Editing a minibinder against a CENP-V/GFA domain protein

The target is a bacterial CENP-V/GFA domain-containing protein: MALLTHRGSCHCGAVRFEVDADLEAGTLRCNCSICRKTRAWLALVPADRFRLLAGEEMLADYRFGPGRIRHRFCRSCGVRPFGMSTDGRSVAVQITCLDDLSPEQLAALPIVYVDGANDRFDRPPALTSWL

The starting binder has this sequence: GKEKFLEQLENLKEKLIEKGLNDAKLIRQIQALMNLIAMADEDDIEEYYEILEEFIEEVEEEVEEAEAAN

All structures and binding effects here are computed, not measured, and may be mistaken.

1. Do serine in place of Leu33, glutamate in place of Asp44 and phenylalanine in place of Tyr48 leave the binder binding better or worse than the starting design? Worse, by prediction. Ser33 trades packing against the target's Phe121 for a backbone hydrogen bond, Glu44 loses the salt bridge to target Arg68, and Phe48 lacks the hydroxyl that bonded to target Asp119. Any of these could be responsible.

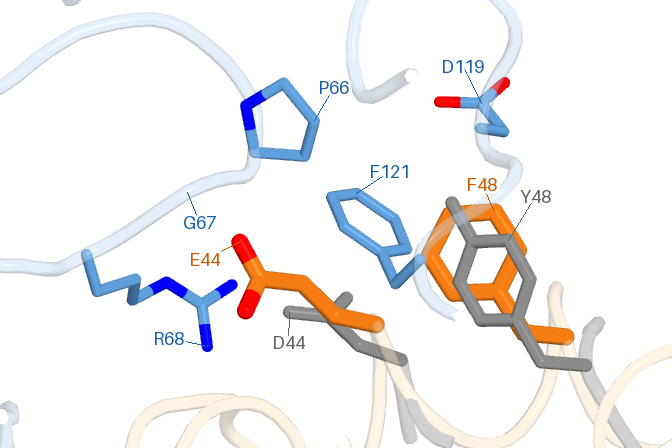
Phenylalanine in place of Tyr48 and glutamate in place of Asp44 near target Arg68, Asp119 and Phe121, with old side chains gray, new ones orange and target residues blue. Throughout, dashed lines are the polar contacts of just the one model drawn; the text counts only contacts that most of the models share.

2. If I introduce asparagine in place of Met39, does binding go down? Yes, it is predicted to drop sharply, and no reliable pose emerges. Met39, on the second helix, fills a largely nonpolar target pocket that includes Leu44, Ile69, Met84, Val91 and Ala92. A short, polar amide is probably a poor filling for it.

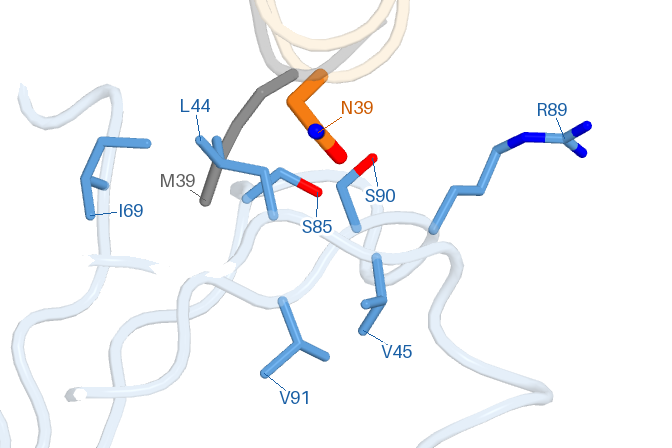
Asparagine in place of Met39, laid onto the earlier pose, with target Leu44, Ile69 and Val91.

3. Would I regret ordering glutamate in place of Arg28, asparagine in place of Asp41 and tyrosine in place of Phe55? Probably; predicted binding is far worse, with no trustworthy pose. Arg28 hydrogen-bonds to the backbone of target Glu24, where a negative charge may be unwelcome. But Phe55, against target Asp122, and the peripheral Asp41 also change, so the cause stays open.

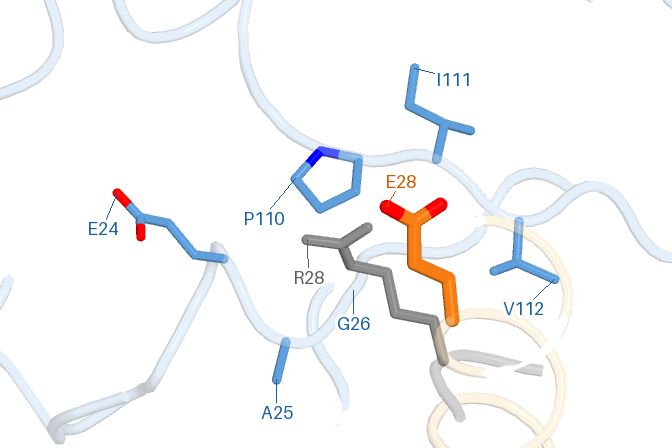
Glutamate in place of Arg28, with target Glu24, Ala25 and Pro110.

4. What is the effect of glutamate in place of Asp41? Neutral: computed binding is about the same. The longer loop side chain rests on the target's Arg68, which aspartate only grazes, and hydrogen-bonds to its Thr86. These edge contacts seem to add little, and the starting design remains the incumbent.

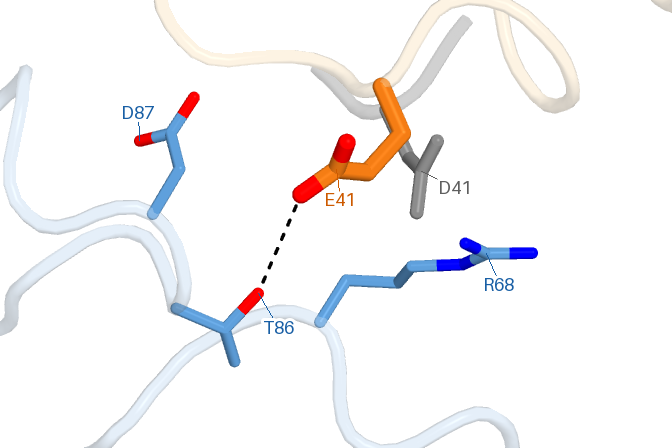
Glutamate in place of Asp41, with target Arg68, Thr86 and Asp87.

5. With alanine in place of Arg28, does the binder hold the target more or less tightly than the incumbent does? Less tightly, in the model. Arginine bonds to the backbone of target Glu24 and lies along Ala25, Gly26 and Pro110. Alanine scarcely reaches the target, suggesting that this position needs length and a hydrogen-bond donor.

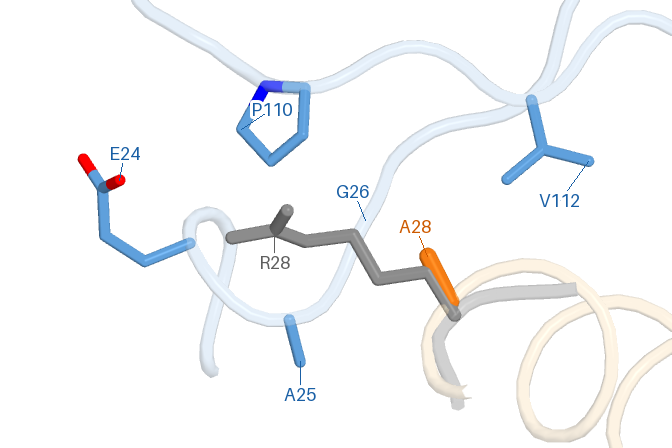
Alanine in place of Arg28, with target Glu24, Ala25, Gly26 and Pro110.

6. With lysine in place of Asn22, arginine in place of Gln29 and phenylalanine in place of Met39, does binding fall? No, it is expected to rise, and this becomes the incumbent. Phe39 meets the same pocket residues as methionine, perhaps more snugly. Arg29 swaps a backbone hydrogen bond at target Asp122 for one at Tyr113, and rests on Arg123 and Pro124. Lys22, in a loop, makes no lasting contact. No edit can be credited individually.

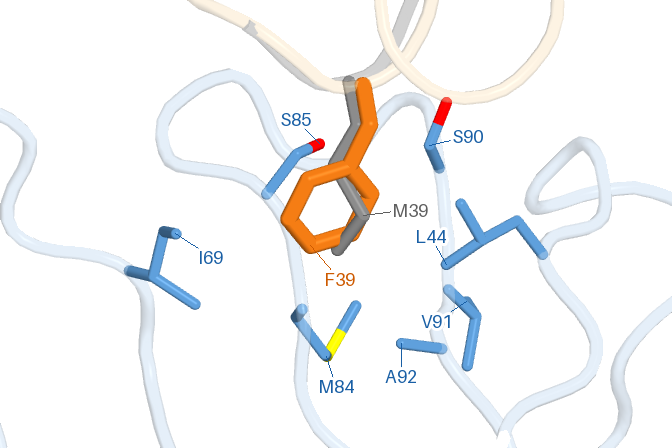
Phenylalanine in place of Met39, with target Leu44, Ile69, Met84, Val91 and Ala92.

7. Are tyrosine in place of Arg28, isoleucine in place of Leu33 and methionine in place of Phe39 edits I'd regret? Probably; modelled binding gets worse. Tyr28 keeps the packing but loses the bond to target Glu24, while Ile33 keeps leucine's contacts. Met39 no longer engages target Leu44, Met84 or Val91. The losses at binder positions 28 and 39 are both plausible causes.

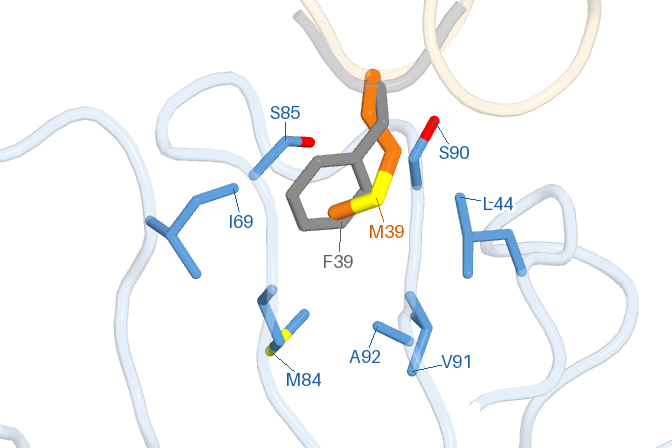
Methionine in place of Phe39, with target Leu44, Ile69, Met84 and Val91.

8. How does isoleucine in place of Leu36 affect binding? Hardly at all, by prediction, so the incumbent stays. On the second helix, isoleucine still meets the target's Leu28 and Phe121 but lets go of its Leu44. This nonpolar patch apparently tolerates either shape.

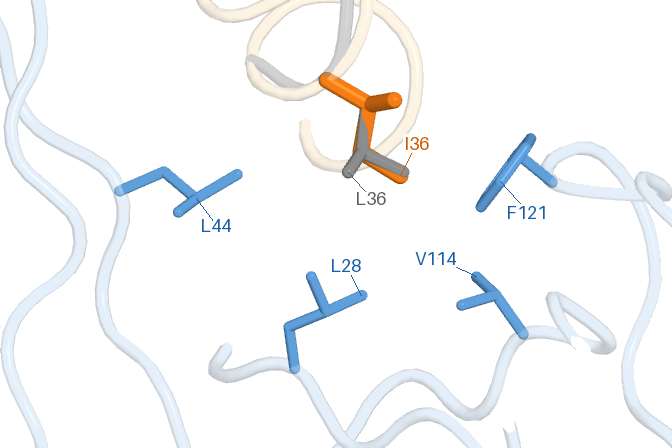
Isoleucine in place of Leu36, with target Leu28, Leu44 and Phe121.

9. Is binding better or worse with glutamate in place of Arg29, phenylalanine in place of Leu33 and proline in place of Phe55? Far worse in the prediction, which settles on no dependable pose. Glutamate cannot donate arginine's hydrogen bond to target Tyr113, phenylalanine may crowd target Phe121, and proline could disrupt the binder's third helix. Their effects cannot be separated.

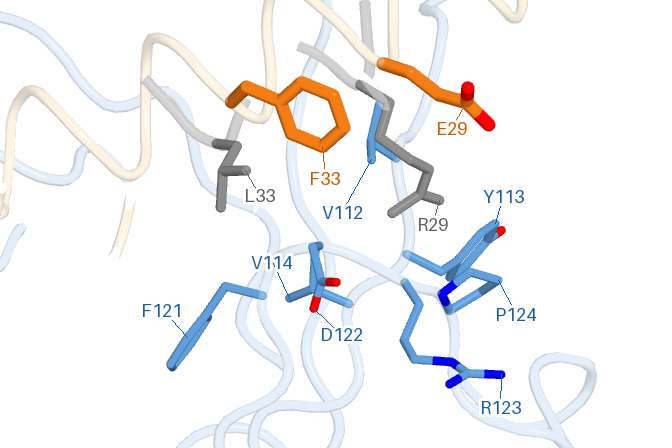
Glutamate in place of Arg29 and phenylalanine in place of Leu33, with target Tyr113, Phe121 and Arg123.

10. If I introduce tryptophan in place of Phe55, does binding go down? Yes, a large drop is predicted. Phenylalanine touches only target Asp122, whereas tryptophan spreads across the loop from Asp119 to Asp122. Despite new salt bridges elsewhere, the binder's Arg29 and Tyr48 lose their hydrogen bonds, and its Glu58 comes close to the like-charged Asp122. The bigger ring may push the interface out of alignment.

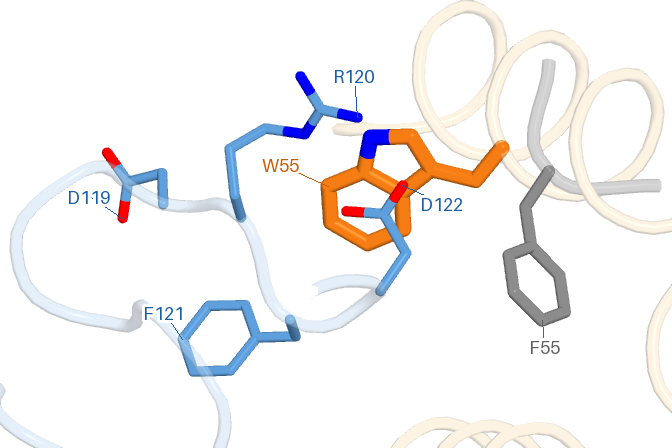
Tryptophan in place of Phe55, with target Asp119, Arg120, Phe121 and Asp122.

11. Would I regret glutamine in place of Arg28, glutamate in place of Asp41 and aspartate in place of Glu54? Probably; expected binding is weaker. Gln28 retains target Pro110 but loses Glu24 and Ala25. Glu41 bonds to target Thr86 but sits near the negative Asp87, and Asp54 gives up a faint contact with target Arg120. Since Glu41 alone was neutral earlier, losing arginine is the likeliest cause.

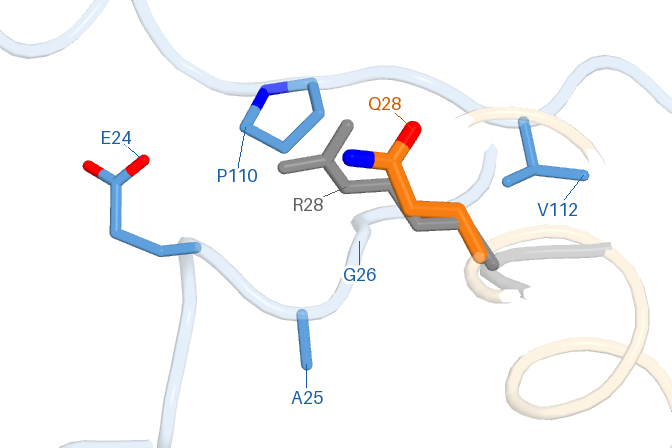
Glutamine in place of Arg28, with target Glu24, Ala25 and Pro110.

12. What is the effect of methionine in place of Leu36, histidine in place of Phe39 and lysine in place of Ile51? Strongly unfavourable: computed binding suffers greatly. Met36 keeps leucine's contacts, but His39 abandons most of the pocket and shifts toward target Val45 and Pro46. Lys51 gains a backbone bond to target Asp119 and leaves Asp122, while the binder's Arg28 loses its bond to target Glu24. A polar ring at the pocket is a likely, though unproven, culprit.

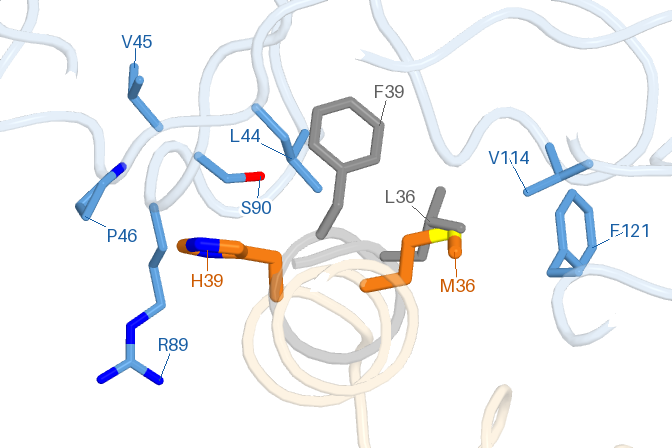
Histidine in place of Phe39 and methionine in place of Leu36, with target Leu44, Val45, Pro46 and Phe121.

13. Does tryptophan in place of Arg29 leave binding better or worse? Worse, as modelled. The ring covers more of the target, from Val112 to Val114 and Asp122 to Pro124, but forfeits the bond to the Tyr113 backbone. A flexible polar side chain seems to suit this spot better than bulk.

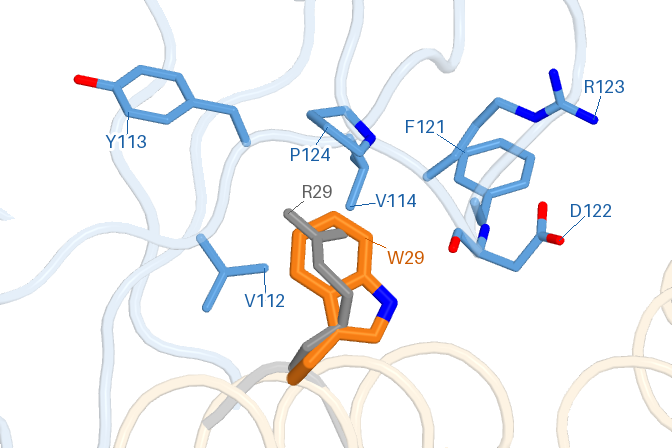
Tryptophan in place of Arg29, with target Val112, Tyr113, Arg123 and Pro124.

14. If I introduce valine in place of Ala32, does binding drop? No, it is predicted to go up, making this the new incumbent. From the second helix, alanine reaches only target Val112, while valine also meets Gly26 and Leu28. The binder's Arg28 and Arg29 gain packing too. The extra methyl groups probably fill a small nonpolar gap.

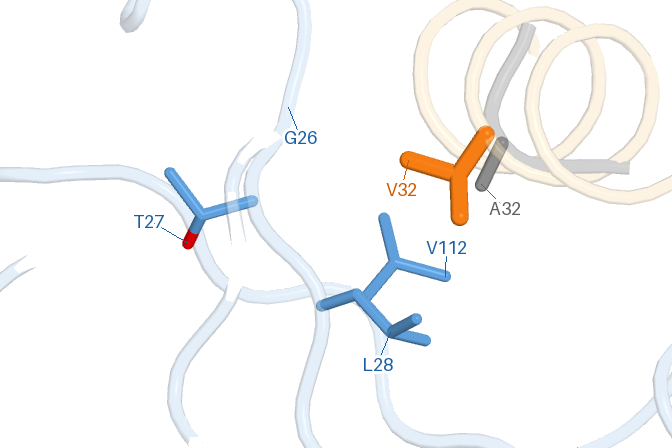
Valine in place of Ala32, with target Gly26, Leu28 and Val112.

15. Are asparagine in place of Gln31, valine in place of Leu33 and histidine in place of Tyr48 edits I'd regret ordering? Not really; predicted binding is about unchanged, and the incumbent stands. Val33 still meets target Phe121, His48 preserves the hydrogen bond to target Asp119, and Asn31 adds one to the backbone of target Ala25. The binder's Arg29 moves its bond from target Tyr113 to Asp122 and loses some packing, so gains and losses may cancel.

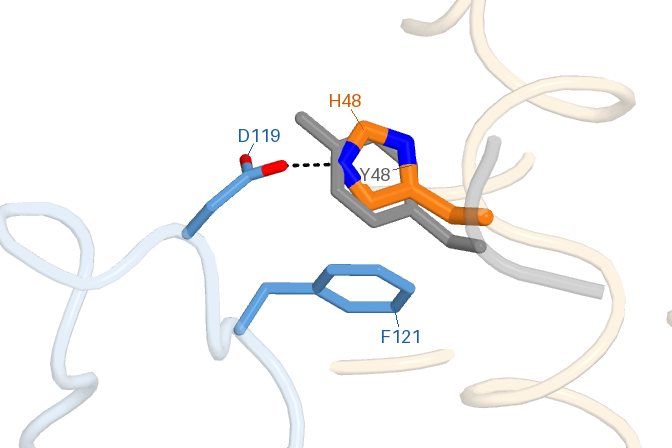
Histidine in place of Tyr48, with target Asp119 and Phe121.

16. What does alanine in place of Arg28 do now that Val32 is present? It is unfavourable: modelled binding suffers. In this incumbent, arginine forms both a salt bridge and a backbone bond with target Glu24. Alanine loses both and only brushes the surface, and the binder's Arg29 slips off target Tyr113. Valine apparently cannot make up for this.

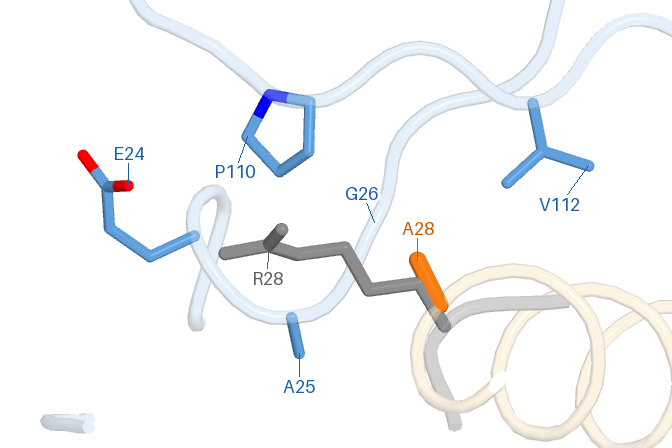
Alanine in place of Arg28, with target Glu24, Ala25, Gly26 and Pro110.

The best design overall comes from trial 14, carries Lys22, Arg29, Val32 and Phe39, and is predicted to bind better than the start: GKEKFLEQLENLKEKLIEKGLKDAKLIRRIQVLMNLIAFADEDDIEEYYEILEEFIEEVEEEVEEAEAAN

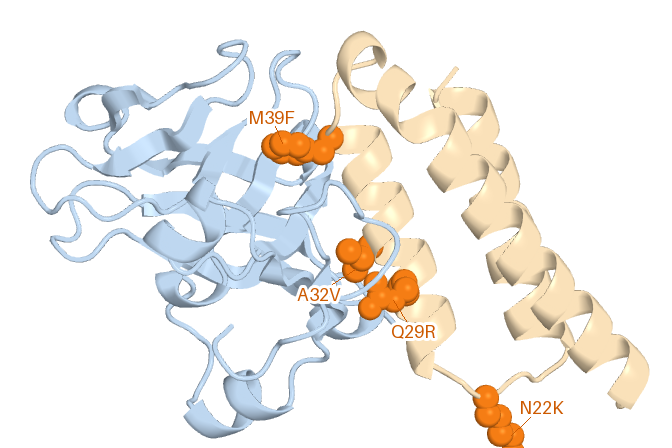
The final complex, with the target pale blue, the binder pale orange and side chains that differ from the start as orange spheres.

The predictions favor a nonpolar face on the binder's second helix. Position 39 wants a large hydrophobic side chain, phenylalanine in the best design, for the pocket around target Leu44, Ile69 and Met84. Position 32 prefers valine to alanine beside target Val112, and positions 33 and 36 suit aliphatic residues against target Phe121. At the rim, the predictions favor arginine at 28 for target Glu24, and a flexible hydrogen-bond donor such as arginine at 29. On the third helix, they support keeping a hydrogen-bonding ring at 48 for target Asp119, along with Ile51 and Phe55 against the same loop.

They argue against polar residues at 39, replacing Arg28, and tryptophan at 29 or 55, where touching more of the target comes with weaker predicted binding.